# Substitutions in an antibody Fv directed at a Bacteroidota protein

The target was a regulator of ribonuclease activity B domain-containing protein from Bacteroidota. Its binding site was largely helical, with aromatic and aliphatic side chains lying among charged ones.

Target sequence: MQTDLTQLKSIFIKMNEDGFDTKSSLKWSFYFIDTRKDKLELLFRELKDYNYVIEKFDFNKDDEWVLQVSKIDSLTPEKLHKRNIAFNELADFYDAKLYDGWDVEKL

Starting Fv: VH: QVQLVQSGAEVKKPGASVKVSCKASGYTSTILLIHWVRQAPGQGLEWMGRIWAEEGWIKYAPRLQDRVTMTRDTSTSTVYMELSSLRSEDTAVYYCARFVRKSGMAYWGQGTTVTVSS VL: DVVMTQSPLSLPVTLGQPASISCKSSQSFGSELQLAFIHWFQQRPGQSPRRLIYKLSKLSSGVPDRFSGSGSGTDFTLKISRVEAEDVGVYYCMQRLHIPSTFGQGTRLEIK

Co-folded model of the target and the binder:
């Protein structure tokens, strides 16, 4: 588990101090990693049905594919924590190496 | 160890509905991916659908999609399967199951017997 | 739907002898990735099913090494090198790549 709920709450406080309106809709990105592109393509087939779009899908220098998907969403620390847990299981279900975390940007 | 605990046996008349629950215990408070599988007496296993409990994402078997509804209650770590317009051929044991690939672990509920008789 | 067809449906075996169960799919699983979605389950009398083999050939935790899985394309096989009394039950192959996920009809293994 990459980040616990206490850490997420602290991160949201910092985001608000830095001028993010965490109560509004933001563009949330989520990252999946595997050495095989086809595993991540199957994983995205699931996410596509739930309004996720591909932001970037590239092969990096470490011989890994990185799938970045995004969704416009309004998340709390509690909701993001639950999503992180769910996305770890999604990666497991599709035999992907890793759910690598999240990022957020203003609209 | 993770346990999936299902609700008790049910006897129903044709045309009624049944709602079976499946609760995770002995793990974190979060239920993740749950499959529903049924088995008619003397018959094989039939996949009914799956639910990603936290996100509410559901896939139904097309043959059943008009009669099956899967739901969840994230506050109690419980998922539900409801089958409507029951027929005698819906008499079966209904299982919930979770398959964890990276540990090789698979968890099945104890099964819920649903009997549909007139 | 992807149909999984098992044979034989009934398999009486003498203790200590090998057993082999075939499973054929209506669609090809032509790559290593696709084959990772082939599994085998065992259901002992009066019990819930348990996973025996996942990813075509990998043994689930606690499954003895006398069990093995193999296959390619449309043809998959579960083997037991030496049948023991505890192996009595029904064996199912399953694919979970395509929606709906589908099981074979089951092979009932019995001791002669």
């Amino acid at each position: 588990m990459q980040t616990d709920l206490t850490q997420l709450k602290s991160i949201f406080i910092k985001m608000n101090e830095d001028g993010f309106d965490t109560k509004s809709s933001l563009k949330w990105s989520f990252y999946f990693i595997d050495t095989r592109k086809d595993k991540l393509e199957l994983l995205f087939r699931e996410l596509k049905d739930y309004n996720y779009v591909i932001e970037k899908f590239d092969f990096n220098k470490d011989d890994e594919w990185v799938l970045q998907v995004s969704k416009i969403d309004s998340l709390t620390p509690e909701k993001l924590h639950k999503r992180n847990i769910a996305f770890n299981e999604l990666a497991d279900f599709y035999d992907a190496k890793l759910y690598d975390g999240w990022d957020v940007e203003k609209l | 160890q993770v346990q999936l605990v299902q609700s008790g046996a049910e006897v129903k008349k044709p045309g009624a509905s049944v709602k079976v629950s499946c609760k995770a215990s002995g793990y974190t408070s979060t239920i993740l991916l749950i499959h529903w599988v049924r088995q008619a007496p003397g018959q094989g296993l039939e996949w009914m659908g799956r639910i990603w409990a936290e996100e509410g994402w559901i896939k139904y078997a097309p043959r059943l999609q008009d009669r099956v509804t899967m739901t969840r209650d994230t506050s109690t770590s419980t998922v539900y399967m409801e089958l409507s317009s029951l027929r005698s051929e819906d008499t079966a044991v209904y299982y919930c199951a979770r398959f964890v690939r990276k540990s090789g672990m698979a968890y099945w509920g104890q099964g819920t017997t649903v009997t549909v008789s007139s | 739907d992807v149909v999984m067809t098992q044979s034989p449906l009934s398999l009486p075996v003498t203790l200590g002898q090998p057993a082999s169960i075939s499973c054929k799919s209506s669609q090809s699983f032509g790559s290593e990735l696709q084959l990772a979605f082939i599994h085998w389950f065992q259901q002992r009398p009066g019990q819930s099913p348990r996973r025996l083999i996942y990813k075509l050939s990998k043994l689930s935790s606690g499954v003895p090494d006398r069990f093995s899985g193999s296959g390619s394309g449309t043809d998959f096989t579960l083997k037991i090198s030496r049948v023991e009394a505890e192996d009595v039950g029904v064996y199912y192959c399953m694919q979970r790549l395509h929606i709906p996920s589908t099981f074979g009809q089951g092979t009932r293994l019995e001791i002669k």

All structures and outcomes were computational predictions, with no experimental check. Residues were numbered sequentially along each chain, not by an antibody scheme. Binder residues carry the prefix VH or VL, and all others belong to the target.

In the starting model, CDR-H2 covered a hydrophobic patch around target Y50, F87 and L90, CDR-H3 met E89, D92 and D95, and CDR-L1 rested against D38, K39 and L42. Each round was compared with the baseline, the best design up to that point.

## Round 1: VH R101Q

With VH R101Q, the Fv was predicted to bind far better, and this variant became the baseline. In CDR-H3, arginine had formed salt bridges with target D92 and D95. Glutamine gave these up but still touched both residues and kept the main-chain hydrogen bond to D92, while neighbouring VH K102 gained hydrogen bonds to the backbone of target A96 and K97. The loop may have settled more favourably in this setting, although the contacts did not readily explain so large a gain.

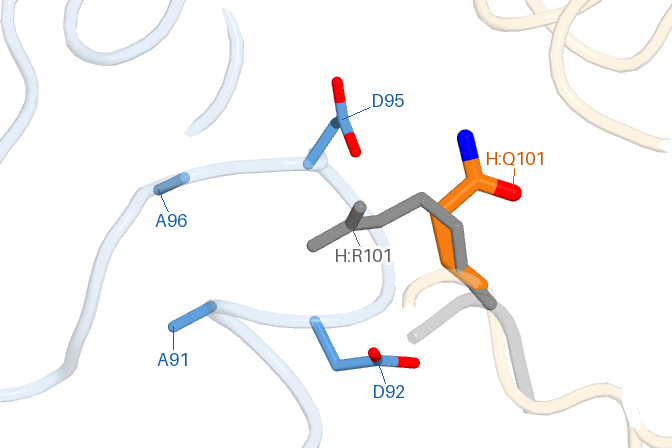
VH R101Q, with the old side chain in gray, the new one in orange and target A91, D92, D95 and A96 in blue. Here and below, any dashes link polar atoms that lie close in one sampled model; the discussion ignores those that don't recur across predictions.

## Round 2: VH L33Y and VL E32F

The variant carrying VH L33Y and VL E32F fell far short of the baseline in predicted binding and was set aside. VH L33, in CDR-H1, had lain against target E89 and F93, with its backbone hydrogen-bonded to E89, whereas VL E32 in CDR-L1 had only grazed R36. The new complex could not be modelled reliably. Tyrosine may have crowded the leucine's site, but neither substitution was tested alone.

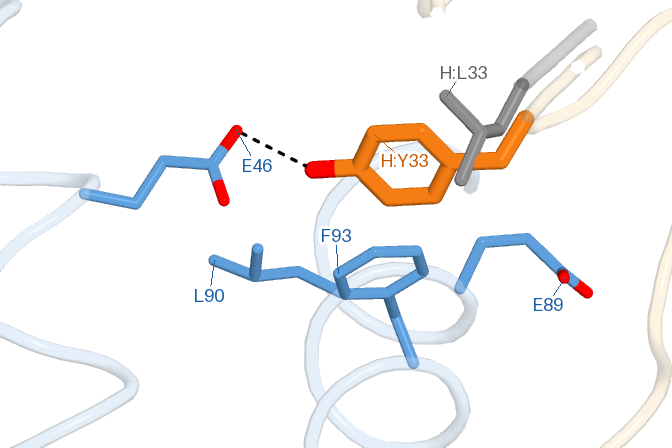
VH L33Y with target E46, E89, L90 and F93.

## Round 3: VH L33R and VL F37P

Pairing VH L33R with VL F37P gave a large loss in computed affinity, so the baseline stood. The pair replaced the leucine beside target E89 and F93 and the CDR-L1 ring that had met L42 and Y94. Again, no dependable binding geometry emerged. A charge in a hydrophobic contact and a proline distorting the loop were both plausible causes.

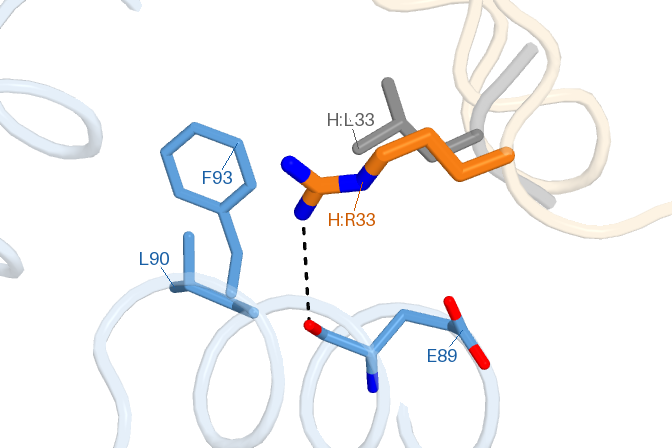
VH L33R with target E89, L90 and F93.

## Round 4: VH W57Y and VH V100H

The effect of VH W57Y with VH V100H was to reduce modelled engagement, and neither was kept. In CDR-H2, VH W57 had spanned target E46, L47, Y50, Y52 and F87. Tyrosine retained only the packing against Y50 and made a hydrogen bond to Y52. VH position 100 in CDR-H3 scarcely reached D92 with either side chain, so the smaller ring at VH position 57 seemed the likelier cause.

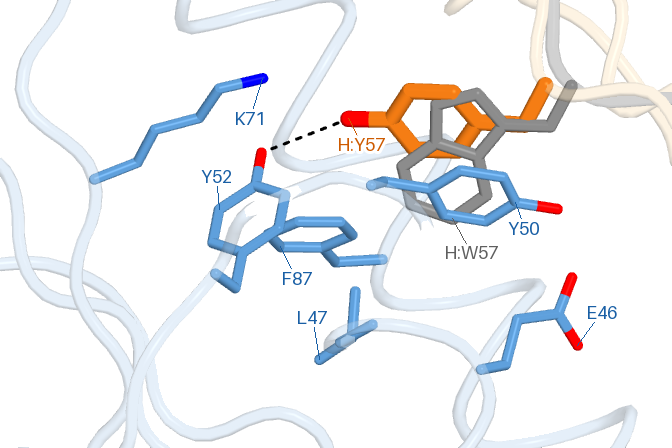
VH W57Y among target E46, L47, Y50, Y52 and F87.

## Round 5: VH W57I and VL L97M

With VH W57I and VL L97M applied, predicted binding weakened, and the baseline was retained. Isoleucine reached target E46 and Y50 but not L47, Y52 or F87, and the salt bridge from VH K59 to D49 disappeared. The methionine in CDR-L3 preserved contact with L42 and added a main-chain hydrogen bond to R45. This and other gains, including a bond from VH R50 to target Y94, apparently did not make up for the missing indole.

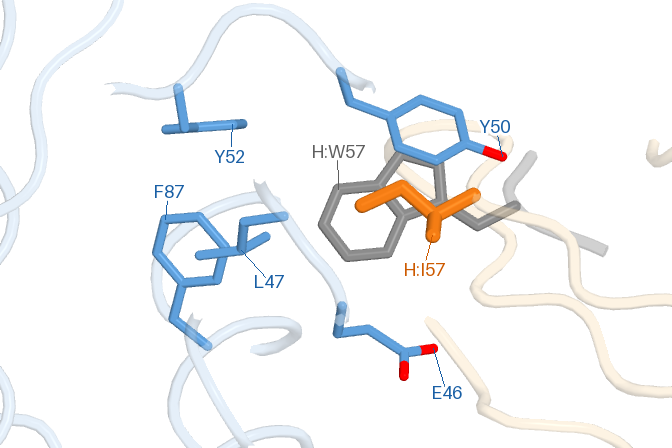
VH W57I among target E46, L47, Y50, Y52 and F87.

## Round 6: VL L33T

Once the Fv took on VL L33T, its expected engagement was greatly enhanced, and the substitution was carried forward. Leucine had rested against target D38 and K39. Threonine kept those contacts and added hydrogen bonds to R36 and D38. This charged edge of the site probably suited a hydrogen-bonding side chain better than a plain hydrocarbon.

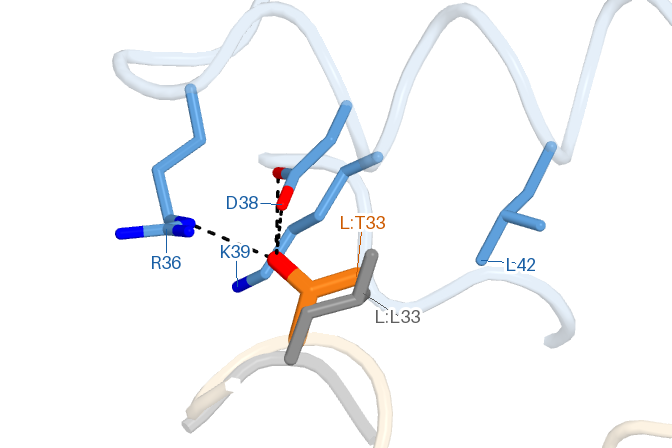
VL L33T beside target R36, D38, K39 and L42.

## Round 7: VH L32G and VH W52L

When VH L32G and VH W52L were made together, the Fv was predicted to bind better, and both entered the baseline. Glycine surrendered most of the contact that VH L32 had made with target I85 and E89. At VH position 52, leucine kept E89 and L90 but exchanged F93 for A86.

Nearby, VH E54 gained contact with target I85, VH E55 leaned on R83, and the backbone of VH I58 bonded to Y50. CDR-H3 meanwhile lost its contacts with D95, A96 and K97. The smaller residues may have let CDR-H2 seat more closely, although their separate contributions were unresolved.

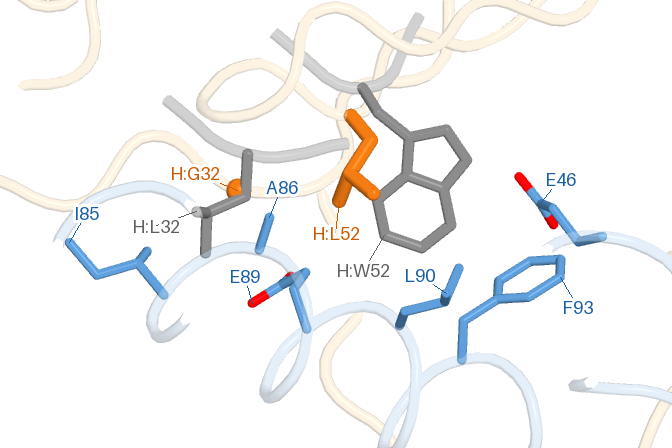
VH W52L and VH L32G with target I85, A86, E89, L90 and F93.

## Round 8: VH V100N

The variant bearing VH V100N roughly matched the baseline in predicted binding and was not adopted. Asparagine, like valine, only brushed target D92, which suggested that this side chain contributed little to the interface. VH K102 regained a bond to the backbone of A96 without evident benefit.

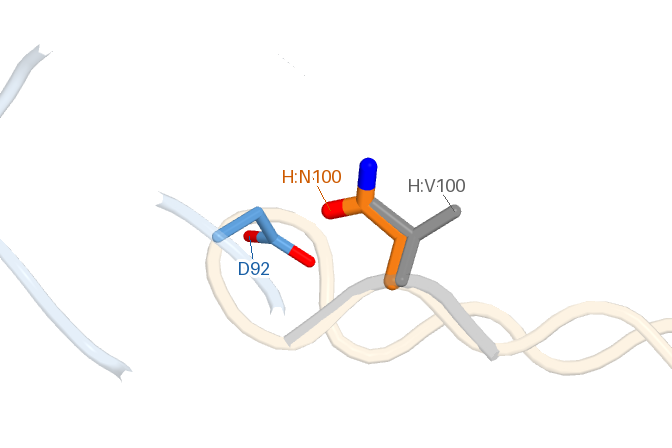
VH V100N near target D92.

## Round 9: VH Q101R

The reversion VH Q101R produced no appreciable change in computed affinity, and glutamine stayed. Arginine kept the contacts with target D92, added hydrogen bonds to the backbone of D92 and F93, and touched D95, while VL K55 came close to the like-charged target K39. These effects may have cancelled. The large advantage of glutamine in round 1 thus appeared to depend on the surrounding sequence, which had since changed.

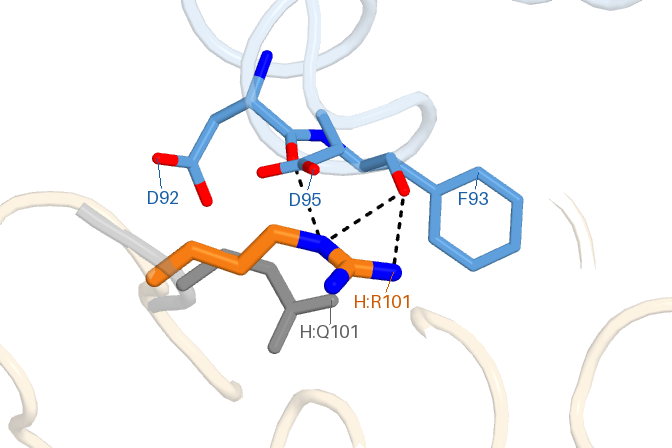
VH Q101R with target D92, F93 and D95.

## Round 10: VL S31T

Modelled engagement after VL S31T was comparable to that of the baseline, which remained in place. Both small hydroxyl residues sat at the fringe of target R36 and D38, where an extra methyl group presumably had little to act on.

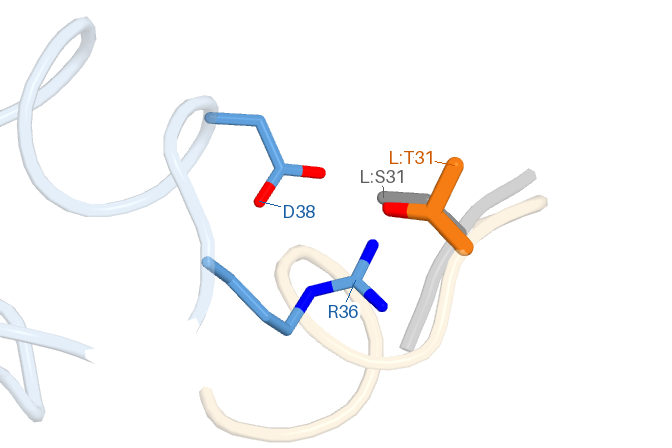
VL S31T near target R36 and D38.

## Round 11: VH R50Y

With VH R50Y in place, predicted binding was essentially maintained, and the baseline was unchanged. Tyrosine replaced this CDR-H2 arginine's salt bridge to target E46 with a hydrogen bond and still lay against F93. A polar link combined with packing therefore seemed sufficient, even without the positive charge.

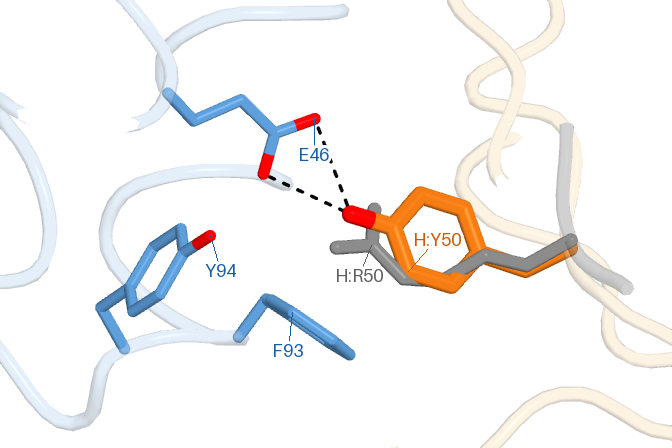
VH R50Y with target E46, F93 and Y94.

## Round 12: VH W57L and VL T33V

When the Fv acquired VH W57L and VL T33V, its expected engagement was impaired, and the pair was dropped. Of the tryptophan's partners, leucine held only target Y50, and VH L33 lost its hold on E89. Valine, similar in shape to threonine but lacking the hydroxyl, touched R36, D38 and K39 without hydrogen bonding. Either substitution could have contributed to the loss.

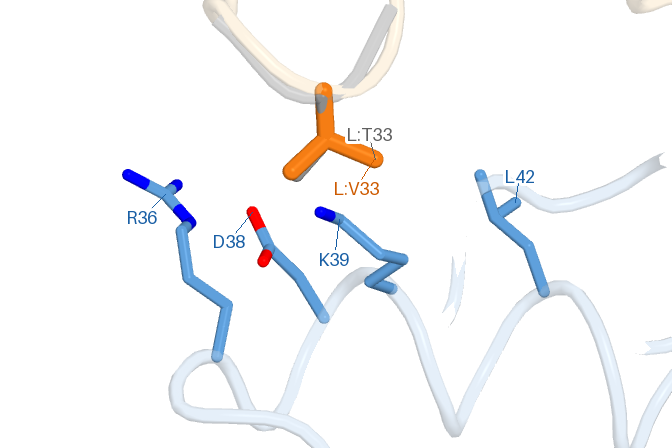
VL T33V beside target R36, D38, K39 and L42.

## Round 13: VH W57L and VH K102R

With VH W57L and VH K102R, the Fv was predicted to bind worse, and the baseline held. Leucine again reached only target Y50, and VH L33 again parted from E89. Arginine kept the main-chain bond to D92, packed against that residue and bonded to the backbone of N88. The recurrence of these losses alongside a different second substitution implicated VH W57L, without isolating it.

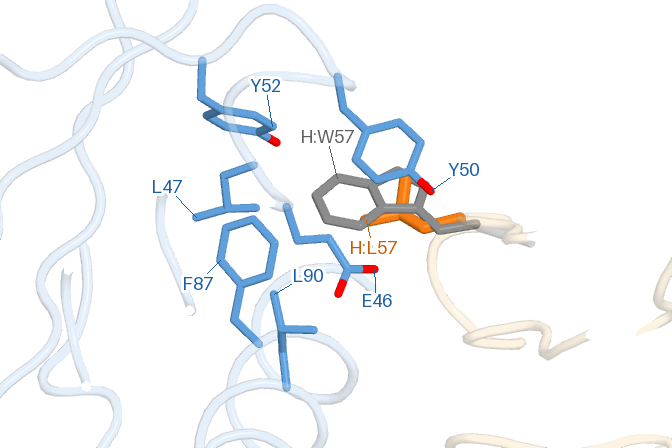
VH W57L among target E46, L47, Y50, Y52, F87 and L90.

## Round 14: VL T33W

The Fv carrying VL T33W performed about as well as the baseline in modelled binding, so threonine was retained. Tryptophan kept a hydrogen bond to target D38, traded the bond to R36 for packing, and extended to L42, which VL F37 and VL L97 no longer touched. Size seemed to matter less here than the ability to bond to D38.

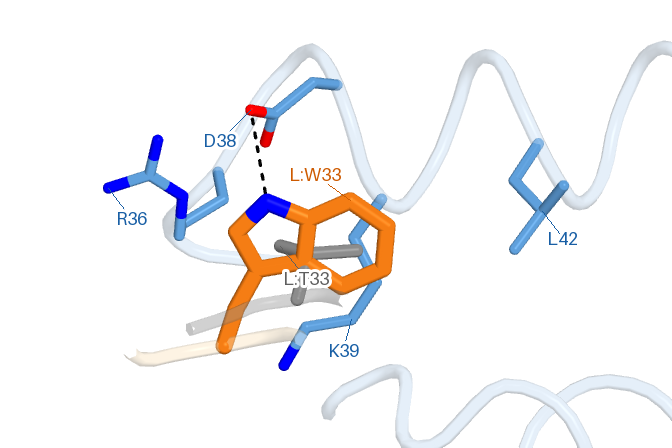
VL T33W beside target R36, D38, K39 and L42.

## Round 15: VH E54D and VH W57G

Combining VH E54D with VH W57G brought a large loss in computed affinity, and neither was adopted. The shorter aspartate kept target K82 but lost I85, while glycine left only a glancing contact with Y50. VH L33 and VH L52 also ceased to pack against E89. Uncovering the hydrophobic patch was probably the main cost, although the aspartate may have added to it.

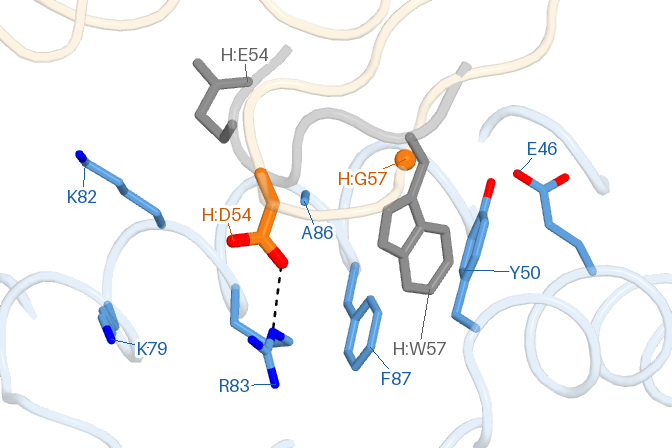
VH W57G and VH E54D with target E46, Y50, K82, R83, A86 and F87.

## The final design: VH L32G, VH W52L, VH R101Q and VL L33T

The best design overall was the baseline established in round 7, which was predicted to bind far better than the starting Fv. Its interface was modelled with confidence.

Final Fv: VH: QVQLVQSGAEVKKPGASVKVSCKASGYTSTIGLIHWVRQAPGQGLEWMGRILAEEGWIKYAPRLQDRVTMTRDTSTSTVYMELSSLRSEDTAVYYCARFVQKSGMAYWGQGTTVTVSS VL: DVVMTQSPLSLPVTLGQPASISCKSSQSFGSETQLAFIHWFQQRPGQSPRRLIYKLSKLSSGVPDRFSGSGSGTDFTLKISRVEAEDVGVYYCMQRLHIPSTFGQGTRLEIK

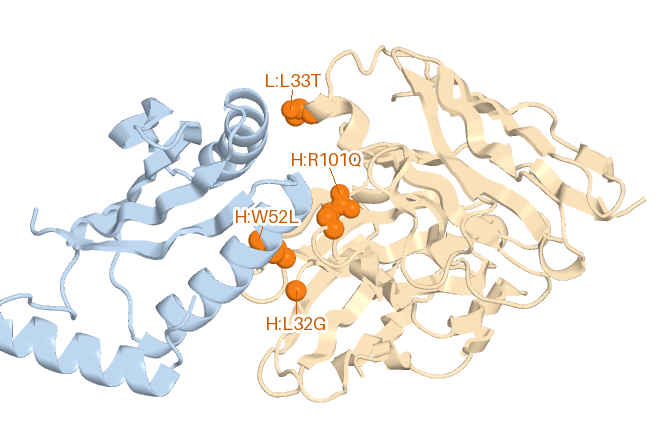
The final complex, with the target in pale blue, the binder in pale orange and side chains that differ from the start as orange spheres.

## What the predictions favoured

The predictions favoured tryptophan at VH position 57, spread across target E46, L47, Y50, Y52 and F87. Every variant with a smaller residue there fared worse, although each also carried another substitution. At VL position 33 they favoured a hydrogen-bond donor for target D38, with threonine and tryptophan serving about equally. Glycine at VH position 32 and leucine at VH position 52 were preferred as a pair.

Salt bridges from VH E55, VH K59, VH R98 and VL K55 engaged target R83, D49, E89 and D95, respectively, yet an acidic target residue did not always call for a positive partner. Tyrosine matched arginine at VH position 50, and glutamine equalled or surpassed it at VH position 101. The single substitutions at the peripheral VH position 100 and VL position 31 offered nothing.

Besides shrinking VH W57, the changes to avoid were those that disturbed the hydrophobic contacts of VH L33 and VL F37 around target F93, Y94 and L42. Tyrosine or arginine at the former and proline at the latter occurred only in paired substitutions, but those pairs were predicted to bind far worse.